# Substitutions in a minibinder against UPF0102 protein MROS_0533

The starting design is a helical, 73-residue minibinder that rests mainly through its second and third helices on strands and loops of the bacterial UPF0102 protein MROS_0533. All structures and binding effects described here come from computation, not measurement.

Target sequence: MGGVNKRERGNLGEEIACNYLINNGMTVIDRNYHYGHGEIDVICKDGDTIVFVEVKYRKSFKYGEPEFAITKSKQRQIRNIAEAYLYEKKITDCPCRIDVITIVHEAGKEPALNHYRDAF

Starting design: SKEEAIRRIIRFFEENIKKHGDKYRNAYELFLKQVEKGLEREQLIDFFYFLMDDVLSGGEKNEEYDELLKELQ

The predicted pose of the binder on its target:
Amino acid sequence: MGGVNKRERGNLGEEIACNYLINNGMTVIDRNYHYGHGEIDVICKDGDTIVFVEVKYRKSFKYGEPEFAITKSKQRQIRNIAEAYLYEKKITDCPCRIDVITIVHEAGKEPALNHYRDAF
Amino acid sequence: SKEEAIRRIIRFFEENIKKHGDKYRNAYELFLKQVEKGLEREQLIDFFYFLMDDVLSGGEKNEEYDELLKELQ
Repeated sequence: MGGVNKRERGNLGEEIACNYLINNGMTVIDRNYHYGHGEIDVICKDGDTIVFVEVKYRKSFKYGEPEFAITKSKQRQIRNIAEAYLYEKKITDCPCRIDVITIVHEAGKEPALNHYRDAF
Repeated sequence: SKEEAIRRIIRFFEENIKKHGDKYRNAYELFLKQVEKGLEREQLIDFFYFLMDDVLSGGEKNEEYDELLKELQ
């Protein structure tokens, strides 16, 4: 593969997150679900629970400049998109939650991943 | 040092809720929810940064946050 660009870095973060989720017993059922002007990165099942996953990928532990442009309250946006997904798929009786995965991947190091269950 | 980091972050939220209201209160509640799960210091600090990235996503500045960032590193 050639050099990594911004879109490929986003895909890399999602791939790392999906592998983590699968290795921890979850099934990825959808990716990059769009509703309106927003998106949920990964949707998976943890047993009977539908889990909506936001993935945040960074190249450094230093904070100050976001790797992504986030312009609205993420909490409200993700909840709205999750509700749209459930309605579209006619899912009414499943427990659900929203999780966050953060990944810090410094050059030459293994990715550092944190999984925050039920984060919203 | 975990307890001190938590105390510093709690103080930050309490002060900024008074100044800025619901956006900080919502982030504070989410932070406390993760504290209850027994995460390590570094995980809690990383989640705090994630929450604040959302809070400040409109290009807002918070000098108290900038100071706290330096102290938590």

Binder helix 2 lies along target residues Tyr116 to Phe120, while helix 3 reaches across target Lys56, Arg58, Tyr63 and the stretch from Ile70 to Lys74. Each round modifies the working design, meaning the best design so far, and is compared with it.

## Round 1

The substitutions are p.Leu30Met, p.Phe47Leu and p.Gly58Val. Binder Leu30 touches target Phe120, binder Phe47 meets target Tyr116 and Ala119, and binder Gly58 has no lasting contact. This variant is predicted to show weaker binding than the working design. It cannot be placed reliably, perhaps because two hydrophobic contacts are reshaped together.

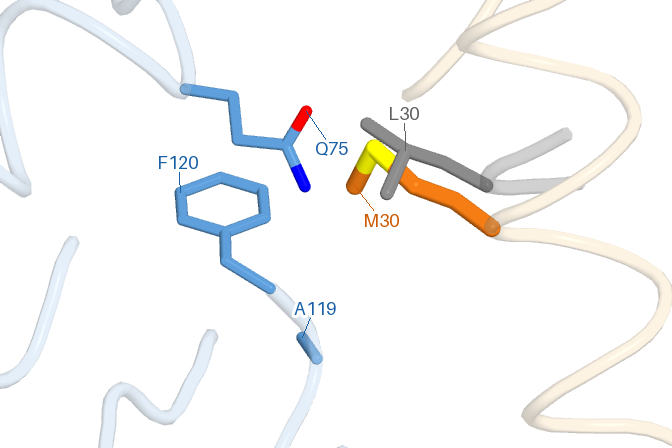
Binder p.Leu30Met, with the old side chain gray, the new one orange, and target Gln75, Ala119 and Phe120 blue. In every panel, a dashed line is a polar contact in that particular model; the description keeps to bonds found in a majority of the models.

## Round 2

Substitution p.Asp46His replaces a carboxylate that forms a salt bridge with target Arg58 and hydrogen bonds with target Tyr63, Thr102 and Tyr116. Predicted binding after the change is weaker. No dependable pose emerges, but a mostly neutral histidine probably cannot sustain this polar network.

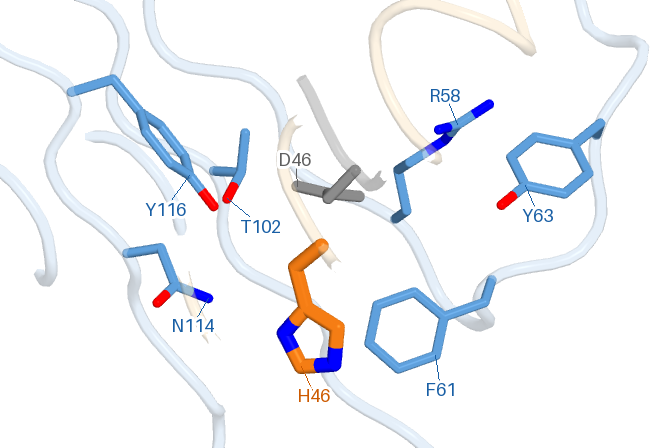
Binder p.Asp46His with target Arg58, Tyr63, Thr102 and Tyr116.

## Round 3

In helix 2, p.Lys37Asn shortens a side chain that hydrogen-bonds to the backbone of target Arg117. Should the binder carry it, its affinity is expected to fall. The resulting pose is uncertain; asparagine may lack the reach needed in the starting arrangement.

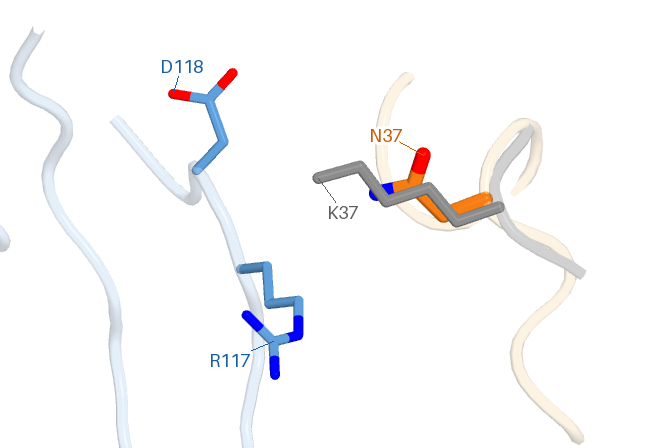
Binder p.Lys37Asn, overlaid on the earlier pose, with target Arg117 and Asp118.

## Round 4

Here p.Lys37Asn is joined by p.Asp53Gly and p.Leu69Phe. Binder Lys37 bonds to the target Arg117 backbone, Asp53 in helix 3 pairs with target Lys56, and Leu69 in helix 4 touches target Tyr63. Relative to the working design, the computed affinity is greatly raised, and all three substitutions are carried forward.

The binder shifts on the target. Its Asn37 hydrogen-bonds to the backbone of target Arg117 and Asp118, its Gly53 grazes target Arg58, Phe61 and Lys62, and its Phe69 has no consistent partner. Binder Asn26 gains hydrogen bonds to target Gln75 and the Ile70 backbone, and binder Glu29 gains a salt bridge with target Lys72. Meanwhile, binder Lys33 loses its hydrogen bond to target Asp118, and binder Asp46 loses its bonds to target Arg58 and Tyr63.

The benefit plausibly comes from this new seating, which may accommodate Asn37 better than the old one. No single substitution can be credited.

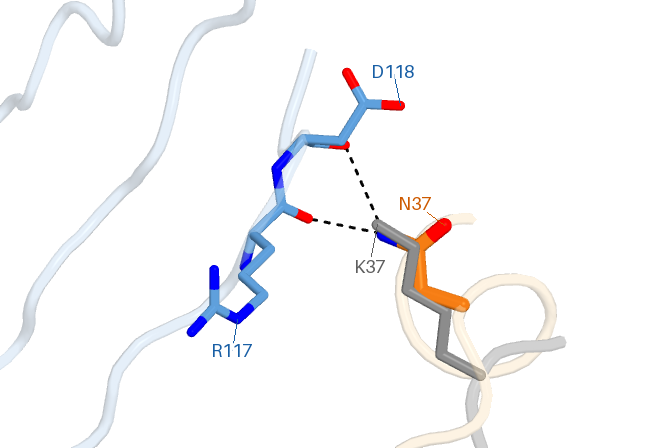
Binder p.Lys37Asn with target Arg117 and Asp118.

## Round 5

Substitution p.Asp46His recurs in the shifted pose, where the aspartate touches target Phe61 and hydrogen-bonds to target Asn114. The variant is predicted to bind worse. Binder His46 only brushes target Phe61, Asn114 and Tyr116, although binder Tyr49 gains a hydrogen bond to the Phe61 backbone. A compact hydrogen-bond acceptor seems to suit position 46 in either pose.

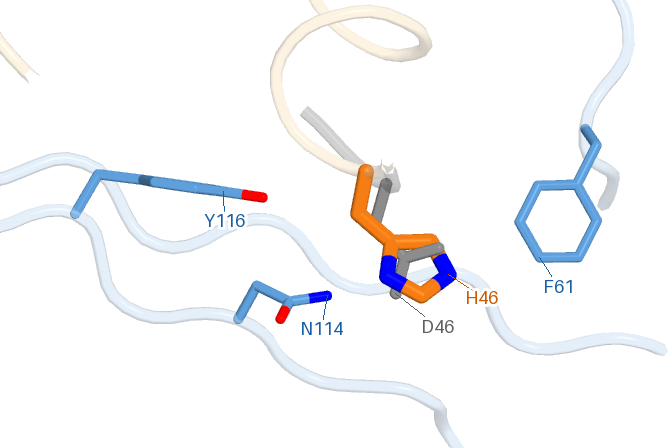
Binder p.Asp46His with target Phe61, Asn114 and Tyr116.

## Round 6

This round combines p.Asn26Ser, p.Leu39Tyr and p.Tyr49Glu. Binder Asn26 bonds to target Ile70 and Gln75, while binder Leu39 and Tyr49 lie against target Tyr116 and Phe61, respectively. The combination is expected to leave the binder far less able to bind. Its placement is unresolved; shortening a polar side chain, crowding a loop and setting a charge beside an aromatic ring could each contribute.

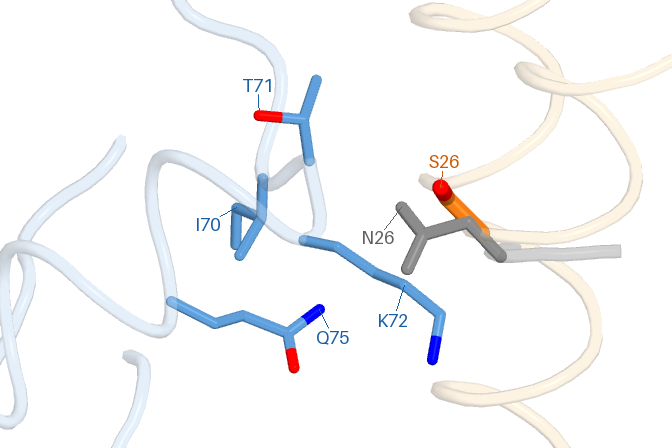
Binder p.Asn26Ser with target Ile70, Thr71, Lys72 and Gln75.

## Round 7

The substitutions are p.Leu39Phe, p.Phe50Glu and p.Asp54Thr. Binder Leu39 touches target Tyr116; binder Phe50 sits among target Lys56, Arg58, Ile70 and Thr102; and binder Asp54 pairs with Arg58 and touches target Ala69. The variant is predicted to show much weaker binding than the working design. No reliable complex forms in the model, possibly because aromatic packing and a salt bridge are disturbed together.

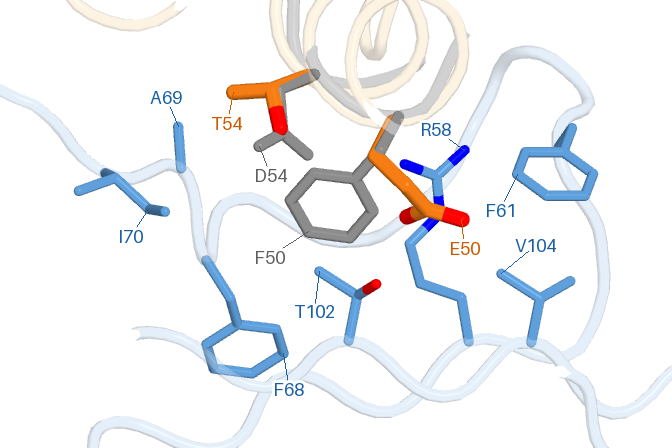
Binder p.Phe50Glu and p.Asp54Thr, overlaid on the earlier pose, with target Arg58, Ala69, Ile70 and Thr102.

## Round 8

Alone, p.Phe50Gly removes the ring lying against target Lys56, Arg58, Ile70 and Thr102. Modelled binding after this substitution is much weaker. The pose is indeterminate, but glycine would probably leave a gap in the interface and may also loosen helix 3.

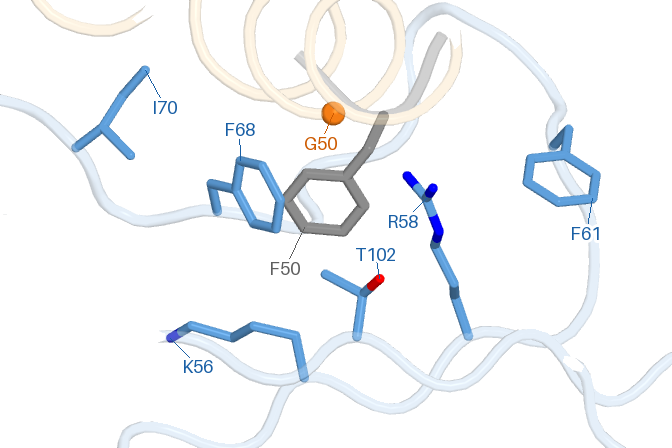
Binder p.Phe50Gly with target Lys56, Arg58, Ile70 and Thr102.

## Round 9

Substitution p.Tyr49Phe removes the hydroxyl from a helix 3 ring that rests on target Phe61. Should the binder carry it, its predicted affinity will rise, and it enters the working design. Binder Phe49 keeps the same contact, so the contacts alone do not explain the gain. A less polar ring may simply suit this aromatic neighbor better.

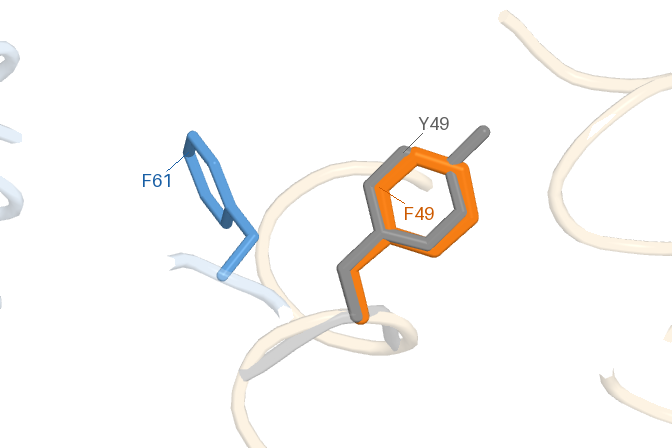
Binder p.Tyr49Phe with target Phe61.

## Round 10

Consider p.Asn26His, p.Phe49Met and p.Asp54Gln. The outgoing asparagine bonds to target Ile70 and Gln75, the phenylalanine meets target Phe61, and the aspartate pairs with target Arg58. Relative to the working design, computed affinity is sharply lowered. Without a trustworthy pose the cause remains open, although neutral glutamine cannot preserve the salt bridge.

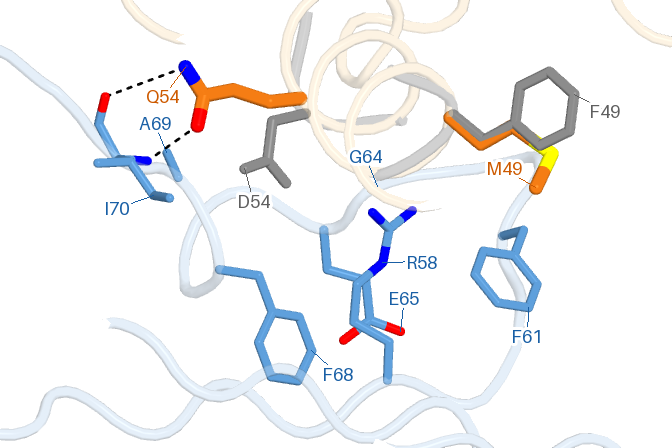
Binder p.Asp54Gln and p.Phe49Met with target Arg58, Phe61 and Ala69.

## Round 11

Substitution p.Asn26Gln adds one methylene to the side chain that hydrogen-bonds to target Gln75 and the Ile70 backbone. By prediction, the variant binds far worse. Binder Gln26 instead touches target Lys72 and bonds to its backbone. Elsewhere, binder Gly53 loses a backbone hydrogen bond with target Gly64, and binder Ser57 loses contact with target Glu65. Length evidently changes what the amide reaches, and may unsettle the wider interface.

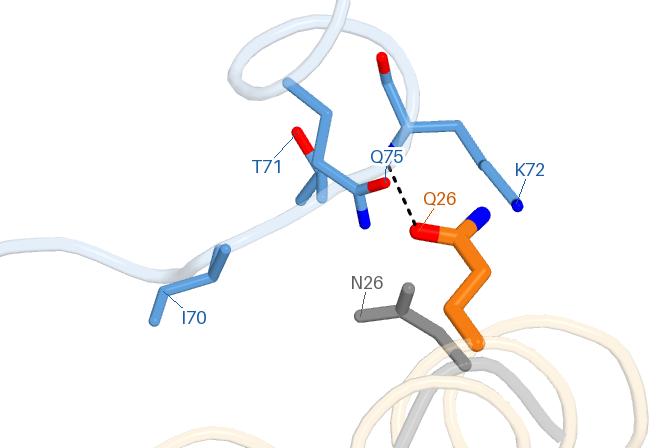
Binder p.Asn26Gln with target Ile70, Lys72 and Gln75.

## Round 12

This round combines p.Leu30Tyr, p.Phe47Val and p.Gly53Trp. Binder Leu30 contacts target Ile70 and Phe120, binder Phe47 lies on target Tyr116, and binder Gly53 shares a backbone hydrogen bond with target Gly64. These changes are expected to leave the binder much less able to bind. The model settles on no clear pose; large rings at positions 30 and 53 may obstruct close approach.

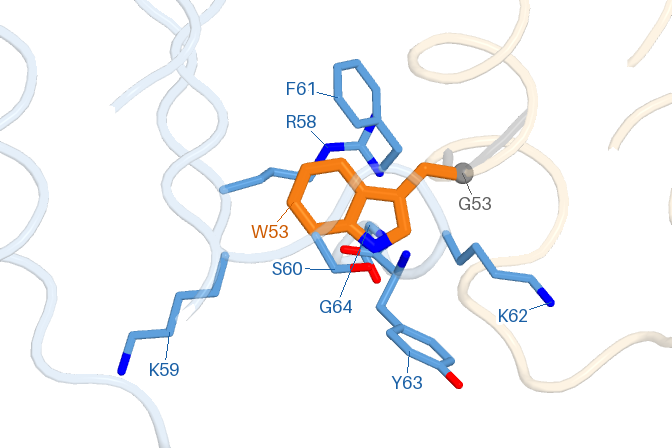
Binder p.Gly53Trp, overlaid on the earlier pose, with target Arg58 through Gly64.

## Round 13

In helix 3, p.Gln43His replaces a residue whose backbone hydrogen-bonds to target Tyr116. The variant is expected to show weaker binding than the working design. Binder His43 bonds to target Asn114 instead, an exchange that apparently does not make up for the original contact.

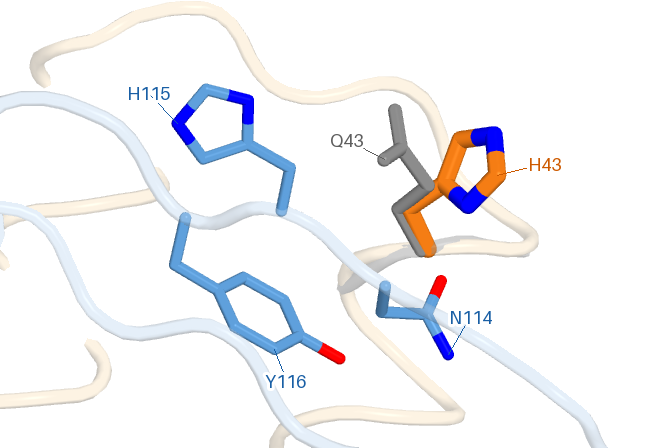
Binder p.Gln43His with target Asn114, His115 and Tyr116.

## Round 14

The substitutions are p.Glu29Gln, p.Leu30Tyr and p.Asp54Trp. Binder Glu29 and Asp54 form salt bridges with target Lys72 and Arg58, respectively, and binder Leu30 touches target Ile70 and Phe120. Predicted binding afterward is far weaker. The binder's position is uncertain, but removing both charges while adding bulk probably spoils the fit to this basic surface.

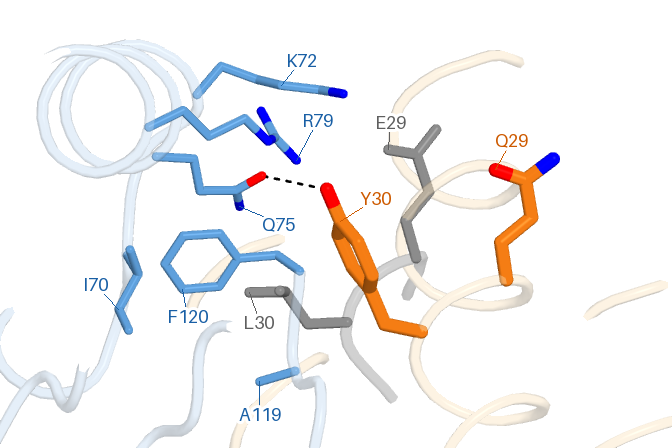
Binder p.Leu30Tyr and p.Glu29Gln with target Ile70, Lys72 and Phe120.

## Round 15

Substitution p.Phe47His alters a residue that meets target Tyr116 through packing and a backbone hydrogen bond. Should the binder carry it, its modelled affinity will fall. Binder His47 retains both interactions, and binder Phe50 gains contact with target Val104, so the contacts do not account for the decline. The smaller, more polar ring may be less favorable to bury.

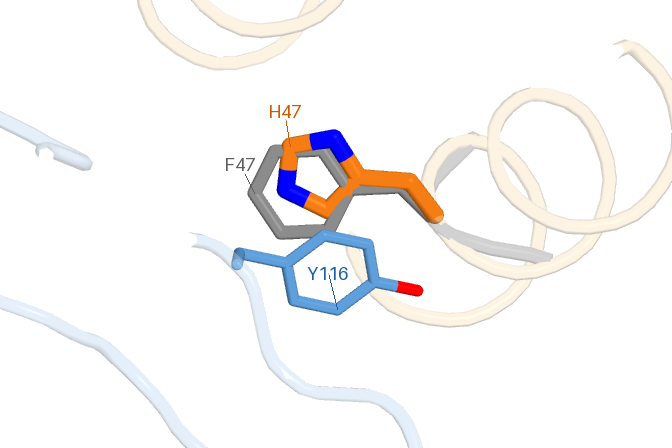
Binder p.Phe47His with target Tyr116.

## Round 16

Consider p.Leu30Gln, at the helix 2 position that rests against target Ile70 and Phe120. Relative to the working design, predicted affinity is greatly lowered. Binder Gln30 makes only glancing contact with target Ile70, Gln75 and Ala119, suggesting that a polar amide cannot stand in for leucine on this hydrophobic patch.

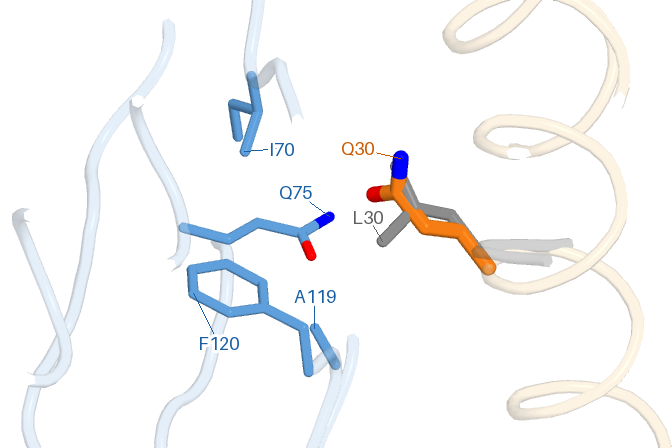
Binder p.Leu30Gln with target Ile70, Gln75, Ala119 and Phe120.

## Round 17

Substitution p.Leu39Phe places a ring at the loop position that touches target Tyr116. The variant binds far worse, according to the prediction. Binder Phe39 still meets Tyr116, but binder Gln34 and Gly53 lose their hydrogen bonds to the backbones of target Arg117 and Gly64, respectively. The added bulk may nudge the binder out of alignment.

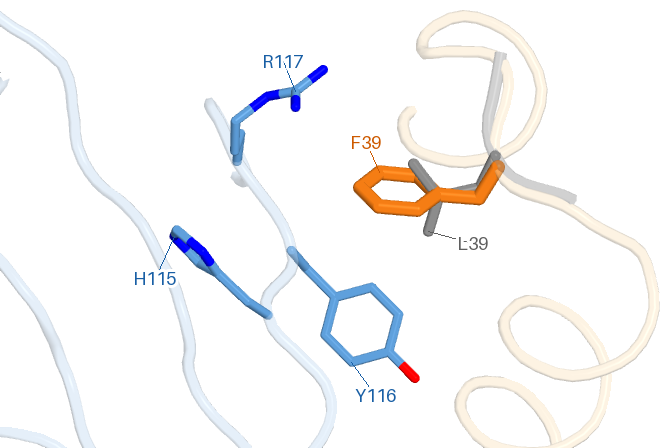
Binder p.Leu39Phe with target His115, Tyr116 and Arg117.

## Round 18

This round combines p.Leu30Phe, p.Phe47Leu and p.Asp54Thr. The outgoing leucine touches target Ile70 and Phe120, the phenylalanine meets target Tyr116, and the aspartate pairs with target Arg58. The variant is expected to be much less able to bind. It has no well-defined pose, and the effects of altered packing and lost charge cannot be separated.

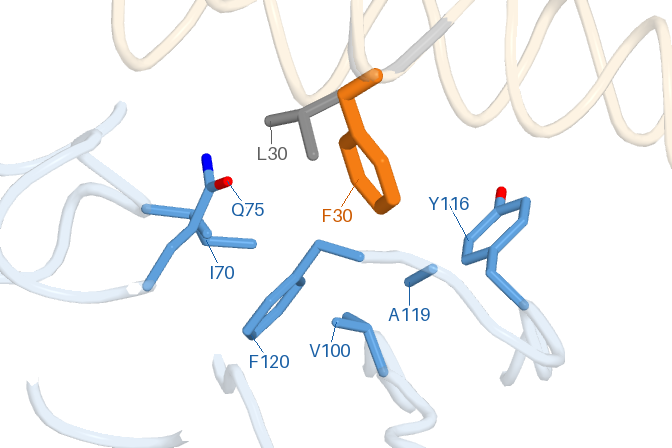
Binder p.Leu30Phe, overlaid on the earlier pose, with target Ile70, Tyr116 and Phe120.

## The final design and the target's preferences

The best design overall is that of round 9, carrying p.Lys37Asn, p.Tyr49Phe, p.Asp53Gly and p.Leu69Phe. Its interface is modelled with confidence, and it is predicted to bind far better than the starting design.

Final design: SKEEAIRRIIRFFEENIKKHGDKYRNAYELFLKQVENGLEREQLIDFFFFLMGDVLSGGEKNEEYDELFKELQ

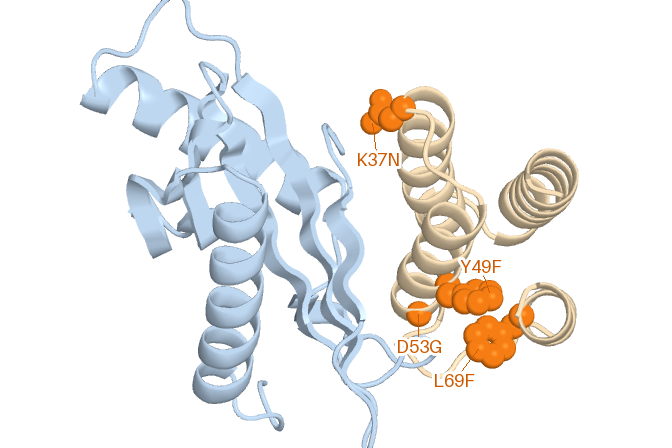
The whole final complex, with the target pale blue, the binder pale orange, and side chains that differ from the start as orange spheres.

The predictions favor a closely fitted hydrophobic center: binder Leu30 against target Ile70 and Phe120, binder Leu39 and Phe47 against target Tyr116, binder Phe49 on target Phe61, and binder Phe50 among target Lys56, Arg58 and Thr102.

Around it, they favor polar side chains of particular length and charge. Binder Asn26 reaches target Ile70 and Gln75, binder Gln43 and Asp46 are both predicted to outperform histidine, and binder Glu29 and Asp54 complement target Lys72 and Arg58, although neither of the last two acids is varied alone. Binder Asn37, Gly53 and Phe69 are supported only as a set, with the glycine lying close to the backbone of target Gly64.

The changes to avoid, on these predictions, are polar replacements for binder Leu30 or Phe47, removal of the Phe50 ring, and extra length or bulk at binder positions 26 and 39, even where the substitution looks conservative.